Target, ribonuclease P protein component: MRRSLTKSERLGKLSDIKRTFASGKRFSAPGAKLVFKTNELEYSRFMVTLVRNYGNSIQRNRAKRIGKEVFRLNKHRIKPGFDIVMVFFPNEDNYLPRETQMLKLLKKAGLYSSGGTQD

Starting nanobody, numbered sequentially along the chain: EVKLVESGGGLVQPGGSLRLSCAASGSTFGLSIMGWYRQTPGKQRDLVADILYDGLTFYGDSVKGRFTISRDNTKNTVYLQMNSLKPEDTAVYYCYGGIPGRGDYWGQGTQVTVSS

Computed backbone of the complex, before any changes:
Amino acid sequence: MRRSLTKSERLGKLSDIKRTFASGKRFSAPGAKLVFKTNELEYSRFMVTLVRNYGNSIQRNRAKRIGKEVFRLNKHRIKPGFDIVMVFFPNEDNYLPRETQMLKLLKKAGLYSSGGTQD
Amino acid sequence: EVKLVESGGGLVQPGGSLRLSCAASGSTFGLSIMGWYRQTPGKQRDLVADILYDGLTFYGDSVKGRFTISRDNTKNTVYLQMNSLKPEDTAVYYCYGGIPGRGDYWGQGTQVTVSS
Repeated sequence: MRRSLTKSERLGKLSDIKRTFASGKRFSAPGAKLVFKTNELEYSRFMVTLVRNYGNSIQRNRAKRIGKEVFRLNKHRIKPGFDIVMVFFPNEDNYLPRETQMLKLLKKAGLYSSGGTQD
Repeated sequence: EVKLVESGGGLVQPGGSLRLSCAASGSTFGLSIMGWYRQTPGKQRDLVADILYDGLTFYGDSVKGRFTISRDNTKNTVYLQMNSLKPEDTAVYYCYGGIPGRGDYWGQGTQVTVSS
């Protein structure tokens, strides 16, 4: 199994992004918001975006890289068939806190596949 | 760079148990996810199990309930306890480690053979 995100797994087409925001389900937590909608594909597509006043270009690029990397390393935990947008607010610029935040939101949204538990 | 070294493979009878270990060394700062894949000749590597830094686990369907993954973050070591082994579990088991933004790292593999 590959852990890389393919180009097709990125949510990039403007019409799809607009459709997701227009009618998608929403969940919020301090520092982030999740918006998602079914996409009728056999796989999910992912996007990270930031609020307008997030920070300078260096801070914005770092935040996007972190969010994309969280998706890449955890995509097998995420249910297929959804267009998924993660919106970051200024709060955290480190991988582990953002991973915890994003996975918690995905779990609240019912998009998180159950993994095994310890015996 | 990161080095992953597996140990604990071998030959075992059906129904038996083995415990695999994998220690990460080198530039391990940021090591987030660790886990195990397995491969039989002519097939692609399949995810057996992985574990996040905070202990959250994931298991492949064929091993769920029989295998247990754990990690010791102070030693950068991941373990796979394999119980109720079946001939179908025969494979080369590879340790995996992921560092966000730097890449994916693989061990050299250890053979597990389940045979009467």

All structures and outcomes here came from computational prediction, and none was tested by experiment.

Round 1 combined I33→L in CDR1 with L52→A and Y59→R in CDR2. In the starting nanobody, I33 had grazed target R3, L73 and R77, L52 had rested against target R77, and Y59 against target G116. Within the binder, these changes were predicted to decrease its affinity for the target. The variant could not be placed reliably, so there were no new contacts to read and no single mutation to blame. The starting design remained the parent.

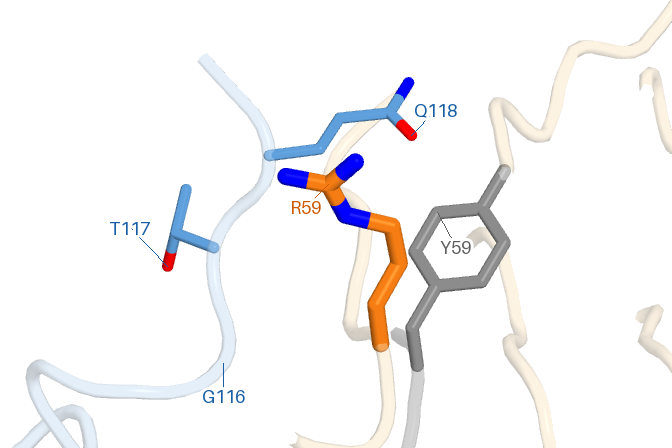
Y59→R near target G116, T117 and Q118, with the old side chain in gray, the new one in orange and target residues in blue. Only one of the repeated predictions is pictured each time, with dashes for its possible hydrogen bonds; the text counts only contacts that most of the models share.

Round 2 tried Y59→I alone, replacing the tyrosine that lay against target G116. Predicted effect on affinity: beneficial. I59 formed a backbone-to-backbone hydrogen bond with target G116 and leaned on target Q118. A smaller, β-branched side chain may have let the target's C-terminal tail lie closer to the binder's main chain. This variant became the parent.

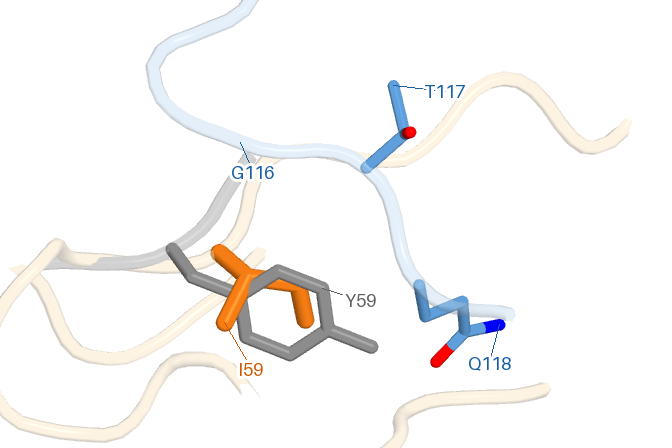
Y59→I with target G116, T117 and Q118.

Round 3 made D50→E in CDR2, where the aspartate had a hydrogen bond to target H76 and a salt bridge to target R77. What D50→E did to modelled binding was weaken it greatly. No dependable binding mode emerged, and the mutation was dropped. The charge was unchanged, so the extra methylene probably misplaced the carboxylate among this parent's side chains.

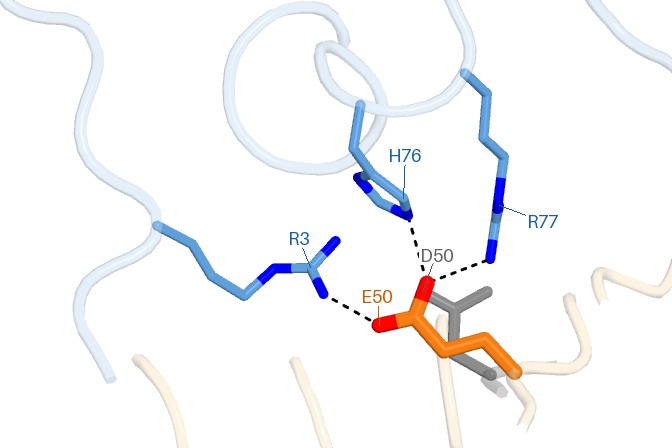
D50→E with target R3, H76 and R77.

Round 4 made F58→S in CDR2, removing a ring that had lain across target H76, R77, S114 and G115. The change was predicted to decrease the binder's affinity sharply, and the parent stood. The complex became uncertain, likely because serine could not cover the surface spanning the target's helix and tail.

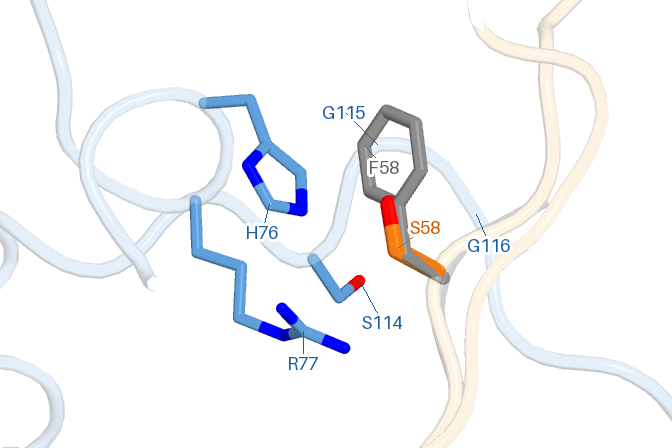
F58→S laid onto the parent's pose, with target H76, R77, S114, G115 and G116.

Round 5 combined D50→E and L52→K with G101→V in CDR3. D50 had bonded to target H76 and R77, L52 had touched target R77 and E99, and G101 had made a backbone hydrogen bond to target E69. Expected effect on affinity, all three together: beneficial. E50 held target H76 and R77 and also formed a salt bridge with target R3. K52 gained a hydrogen bond to target N74 and a salt bridge to target E99, though it sat near the like charge of target R77. V101 kept the backbone bond and added side-chain contact with target E69 and Y95. Binder S32, Y37 and Y53 lost their packing against target Y95, M1 and L96, respectively.

Since D50→E alone had been harmful, its effect evidently depended on its companions. Perhaps K52 helped position the longer carboxylate in a network of alternating charges, but the round did not separate the contributions. All three mutations passed into the new parent.

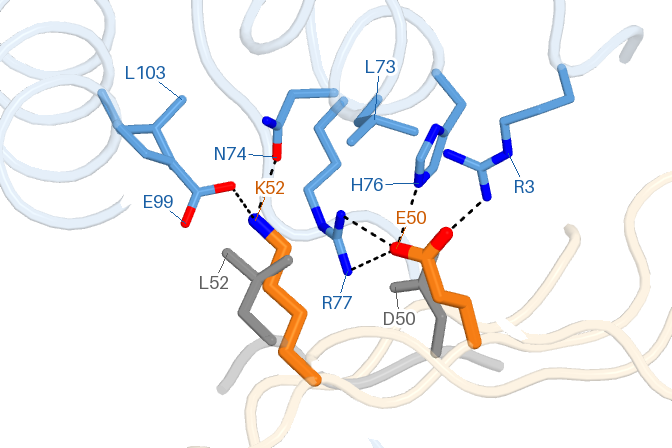
L52→K and D50→E with target R3, L73, N74, H76, R77, E99 and L103.

Round 6 made V101→N. The valine had touched target E69 and Y95, with its backbone bonded to that glutamate. What V101→N did to predicted binding was weaken it. N101 kept the backbone bond but lay against target R65 and E69, leaving target Y95. Binder Y37 also lost its hydrogen bond to target R3, and F58 its contact with target G115. A polar amide probably suited this partly aromatic surface less well, and valine stayed.

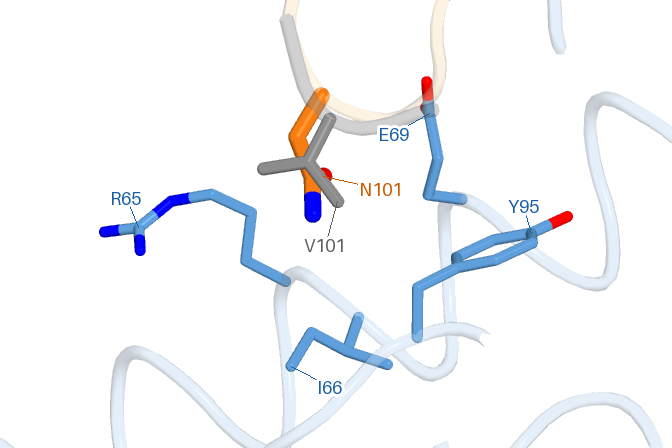
V101→N with target R65, I66, E69 and Y95.

Round 7 made F58→N, at the ring then covering target H76, R77 and G115. Within the binder, this change was computed to decrease affinity severely, and it was discarded. The variant had no trustworthy pose. Like serine, asparagine presumably offered too little nonpolar surface to the target's histidine ring and arginine stem.

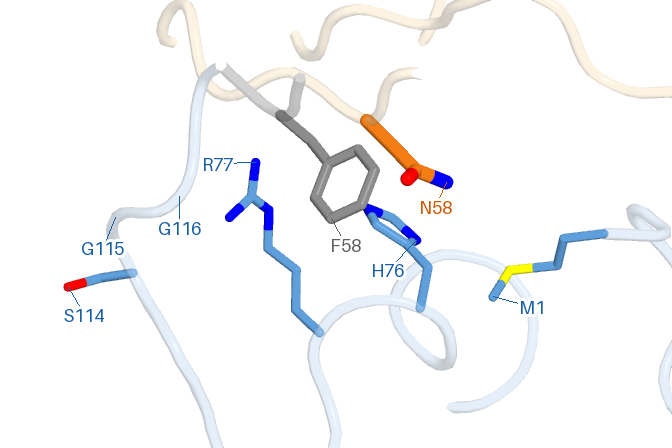
F58→N with target M1, H76, R77, S114, G115 and G116.

Round 8 combined F58→V, I59→V and V101→I. F58 had covered target H76, R77 and G115, I59 had touched target Q118, and V101 target E69 and Y95. Predicted effect on affinity: detrimental. V58 still reached target H76 and R77 but not G115, and V59 had no consistent partner. I101 kept its backbone bond and lay against target I66 and E69. Binder E50 now rested on target R3 and L56 on target Y112, while K52 was no longer close to target R77. E50 also lost its bonds to target H76 and R77, which plausibly outweighed the gains, though the responsible mutation was not isolated. The parent was kept.

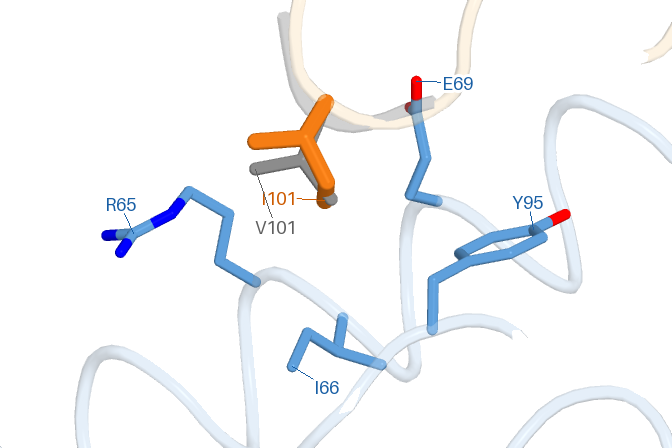
V101→I with target R65, I66, E69 and Y95.

Round 9 made D104→G in CDR3, removing a salt bridge to target R72. What this did to modelled binding was weaken it drastically, so aspartate stayed. The binder's position became uncertain. Glycine left the arginine without its counter-charge and may also have loosened the loop.

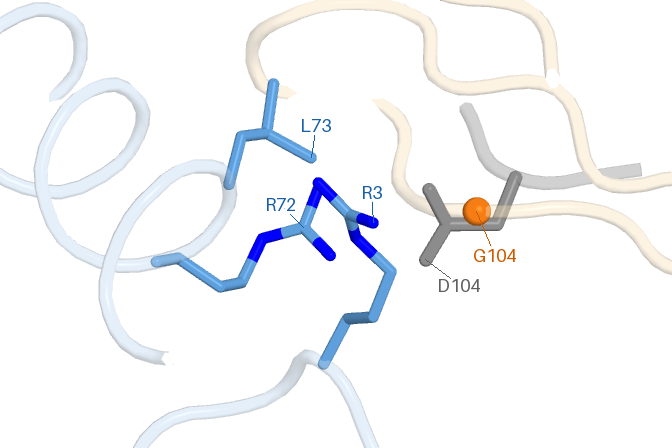
D104→G with target R3, R72 and L73.

Round 10 made F58→D, again replacing the ring over target H76, R77 and G115. The change was predicted to decrease the binder's affinity greatly and was not kept. No reliable complex formed in the model. Although an acid might seem a natural partner for target R77, charge apparently could not substitute for the ring's broad surface.

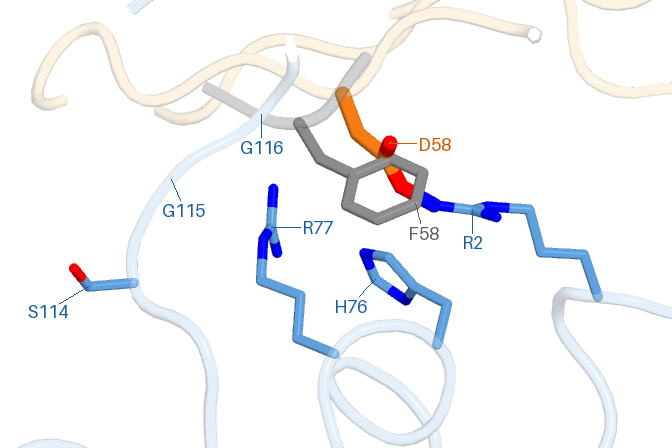
F58→D with target R2, H76, R77, S114, G115 and G116.

Round 11 tried I33→L alone, where the isoleucine sat against target L73. Computed effect on affinity: detrimental. L33 only brushed target R3 and L73, although binder V101 picked up target I66. The two side chains are isomers, so moving the branch point probably spoiled a close fit. I33 was retained.

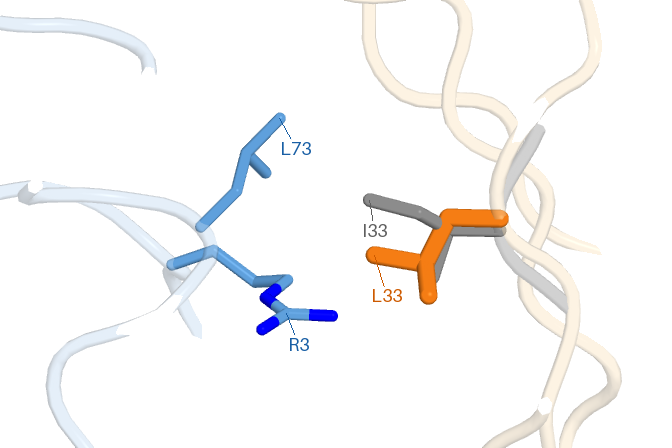
I33→L with target R3 and L73.

Round 12 made T57→V in CDR2, where the threonine touched target Q118. What T57→V did to predicted binding was leave it about as it was. V57 still touched that glutamine and made a main-chain hydrogen bond with target G116, while binder K64 lost contact with the same glycine. The similar shape seemed sufficient without the hydroxyl, but with no clear gain the parent stood.

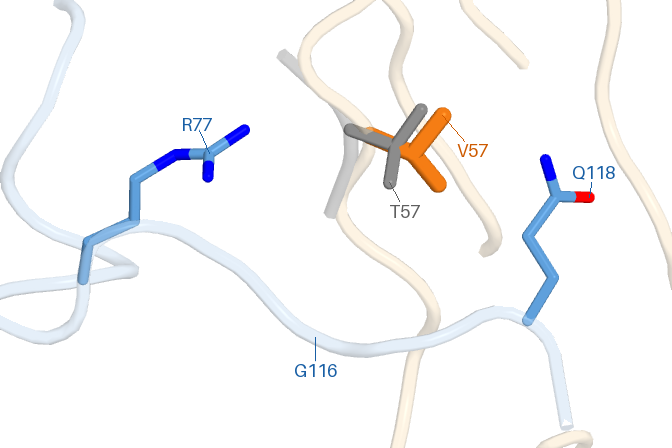
T57→V with target R77, G116 and Q118.

Round 13 made E50→A. The glutamate had formed salt bridges with target R3 and R77 and a hydrogen bond with target H76. Within the binder, this change was predicted to decrease affinity steeply, and it was rejected. The pose could no longer be trusted, probably because nothing remained at this position to balance the target's clustered arginines.

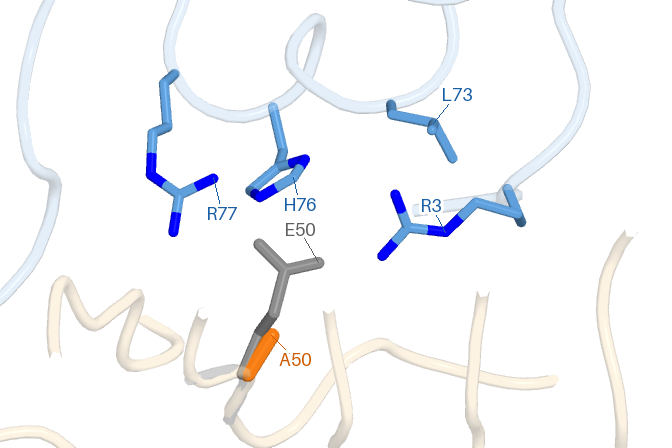
E50→A laid onto the parent's pose, with target R3, L73, H76 and R77.

Round 14 made F58→L, putting an aliphatic side chain where the ring met target H76, R77 and G115. Expected effect on affinity: strongly detrimental. L58 still touched target H76 and R77, but binder E50 lost its bonds to both, as it had in the variant carrying V58. Hydrophobicity alone seemed insufficient, and the flat ring may have held those target side chains in reach of the glutamate. F58 stayed.

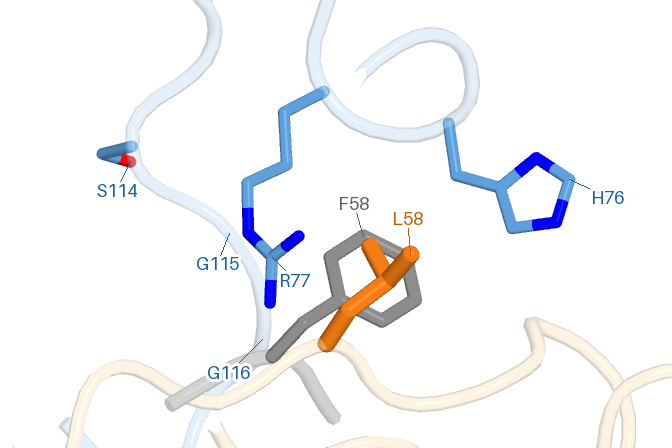
F58→L with target H76, R77, S114, G115 and G116.

Round 15 combined L56→Y and I59→F in CDR2 with D104→Y. L56 had made glancing contact with target R77 and Y112, I59 had touched target Q118, and D104 had paired with target R72. What the trio did to modelled binding was weaken it greatly, and none was kept. The variant lacked a credible pose. Removing the aspartate's charge was a plausible cause, given round 9, but the added rings in CDR2 could not be judged separately.

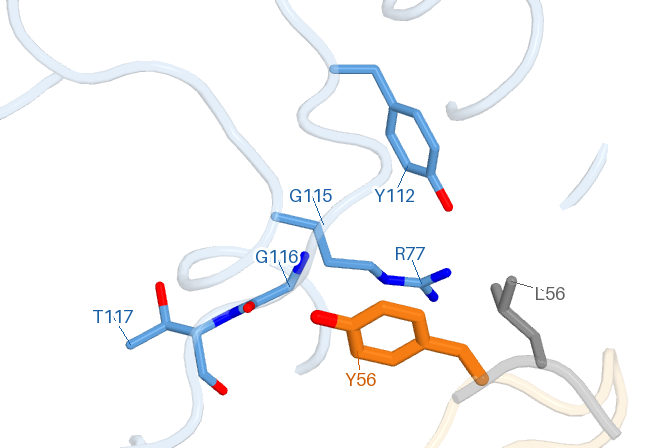
L56→Y with target R77, Y112, G115, G116 and T117.

Round 16 combined E50→W, L56→K and F58→D. E50 had bonded to target R3, H76 and R77, L56 had skimmed target R77 and Y112, and F58 had covered target H76, R77 and G115. These changes were computed to decrease the binder's affinity severely, leaving the parent in place. The binding mode was unresolved. Replacing E50 or F58 had each been very costly alone, so little could be learned about K56.

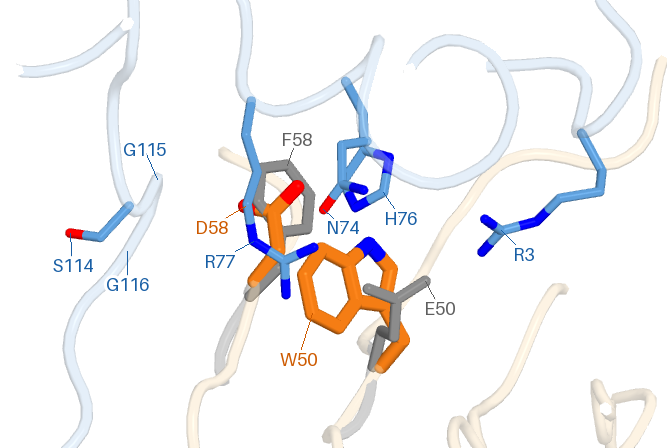
F58→D and E50→W laid onto the parent's pose, with target R3, N74, H76, R77, S114, G115 and G116.

Round 17 combined F58→H, V101→T and D104→S. The old residues had engaged target H76, R77 and G115, target E69 and Y95, and target R72, respectively. Predicted effect on affinity: strongly detrimental. No convincing complex was obtained, and the set was dropped. Because the salt bridge to target R72 was removed too, the round did not establish whether histidine could stand in for F58.

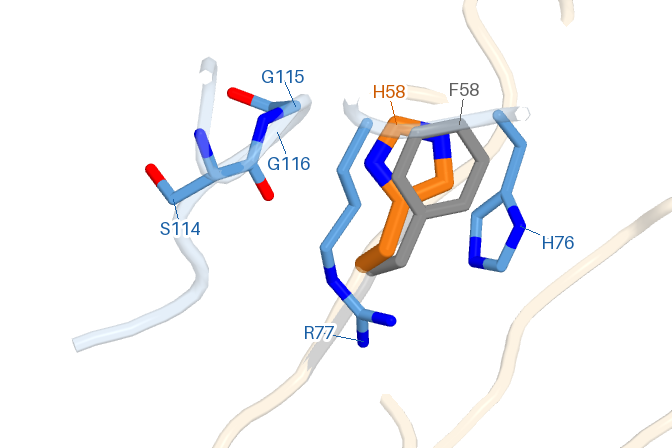
F58→H laid onto the parent's pose, with target H76, R77, S114, G115 and G116.

Round 18 made S32→H in CDR1, where the parent's serine had no persistent contact with the target. What S32→H did to predicted binding was strengthen it. H32 lay against target L96 and made a hydrogen bond to target E99. Binder Y37 gained packing with target R3 and E50 with target H76, while F58 shifted from target G115 to G116 and K64 lost that glycine. The imidazole likely spanned a gap that serine could not, offering both a flat face and a hydrogen-bond donor. This variant became the parent.

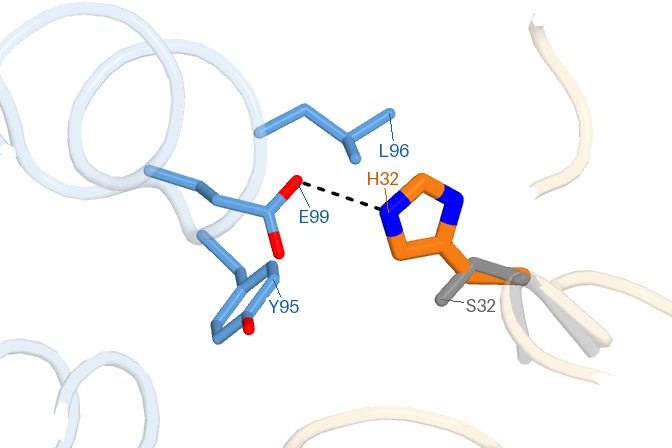
S32→H with target Y95, L96 and E99.

Round 19 tried I59→V alone. The isoleucine had touched target Q118, with its backbone bonded to that of target G116. Within the binder, the change was not expected to alter affinity appreciably. V59 preserved both interactions, although binder E50 no longer packed against target H76. The extra carbon of isoleucine appeared dispensable, and the parent was left unchanged.

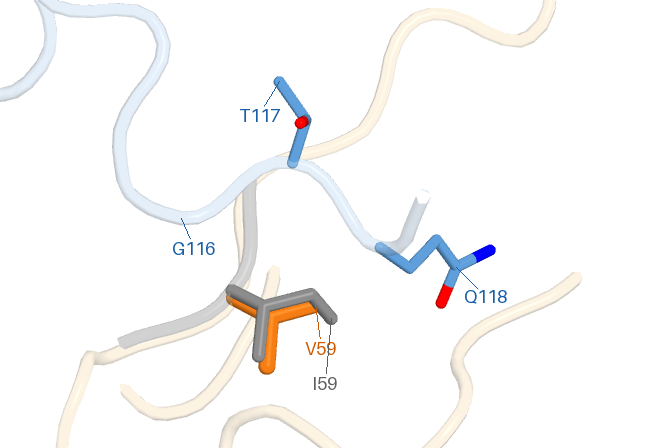
I59→V with target G116, T117 and Q118.

The best design was the one from round 18, carrying S32→H, D50→E, L52→K, Y59→I and G101→V. Its interface was modelled with confidence, and it was predicted to bind far better than the starting nanobody.

Final sequence: EVKLVESGGGLVQPGGSLRLSCAASGSTFGLHIMGWYRQTPGKQRDLVAEIKYDGLTFIGDSVKGRFTISRDNTKNTVYLQMNSLKPEDTAVYYCYGGIPVRGDYWGQGTQVTVSS

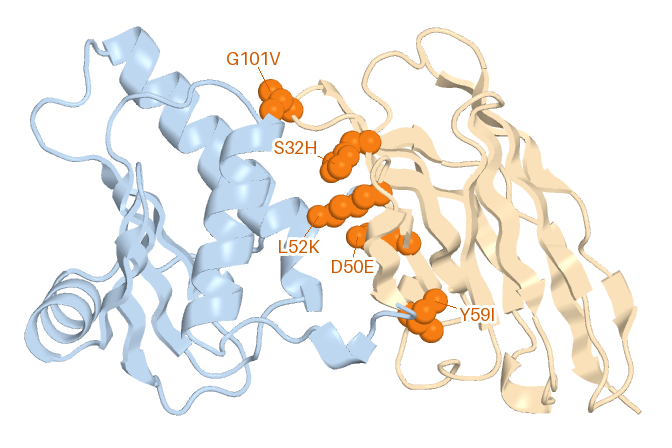
The whole final complex, with the target in pale blue, the binder in pale orange and the side chains that differ from the start as orange spheres.

Overall, the predictions favored a binder that met this target's basic face with well-placed acids and an aromatic ring. Binder E50 linked target R3, H76 and R77, F58 covered the latter two, and D104 paired with target R72. The glutamate was favored only in the company of K52, which reached target N74 and E99, and V101.

Around that core, the models preferred histidine at binder position 32 for target L96 and E99, isoleucine at 33 for target L73, and valine over asparagine at 101 beside target E69. Along the target's tail they favored compact β-branched residues, with threonine or valine at binder position 57 and isoleucine or valine at 59. Binder Y37, R45 and W106 in the framework met the target's N-terminus but were never varied.

The predictions argued most strongly against removing the acid at binder position 50 or 104, lengthening D50 on its own, or replacing F58 with a small polar, acidic or aliphatic side chain.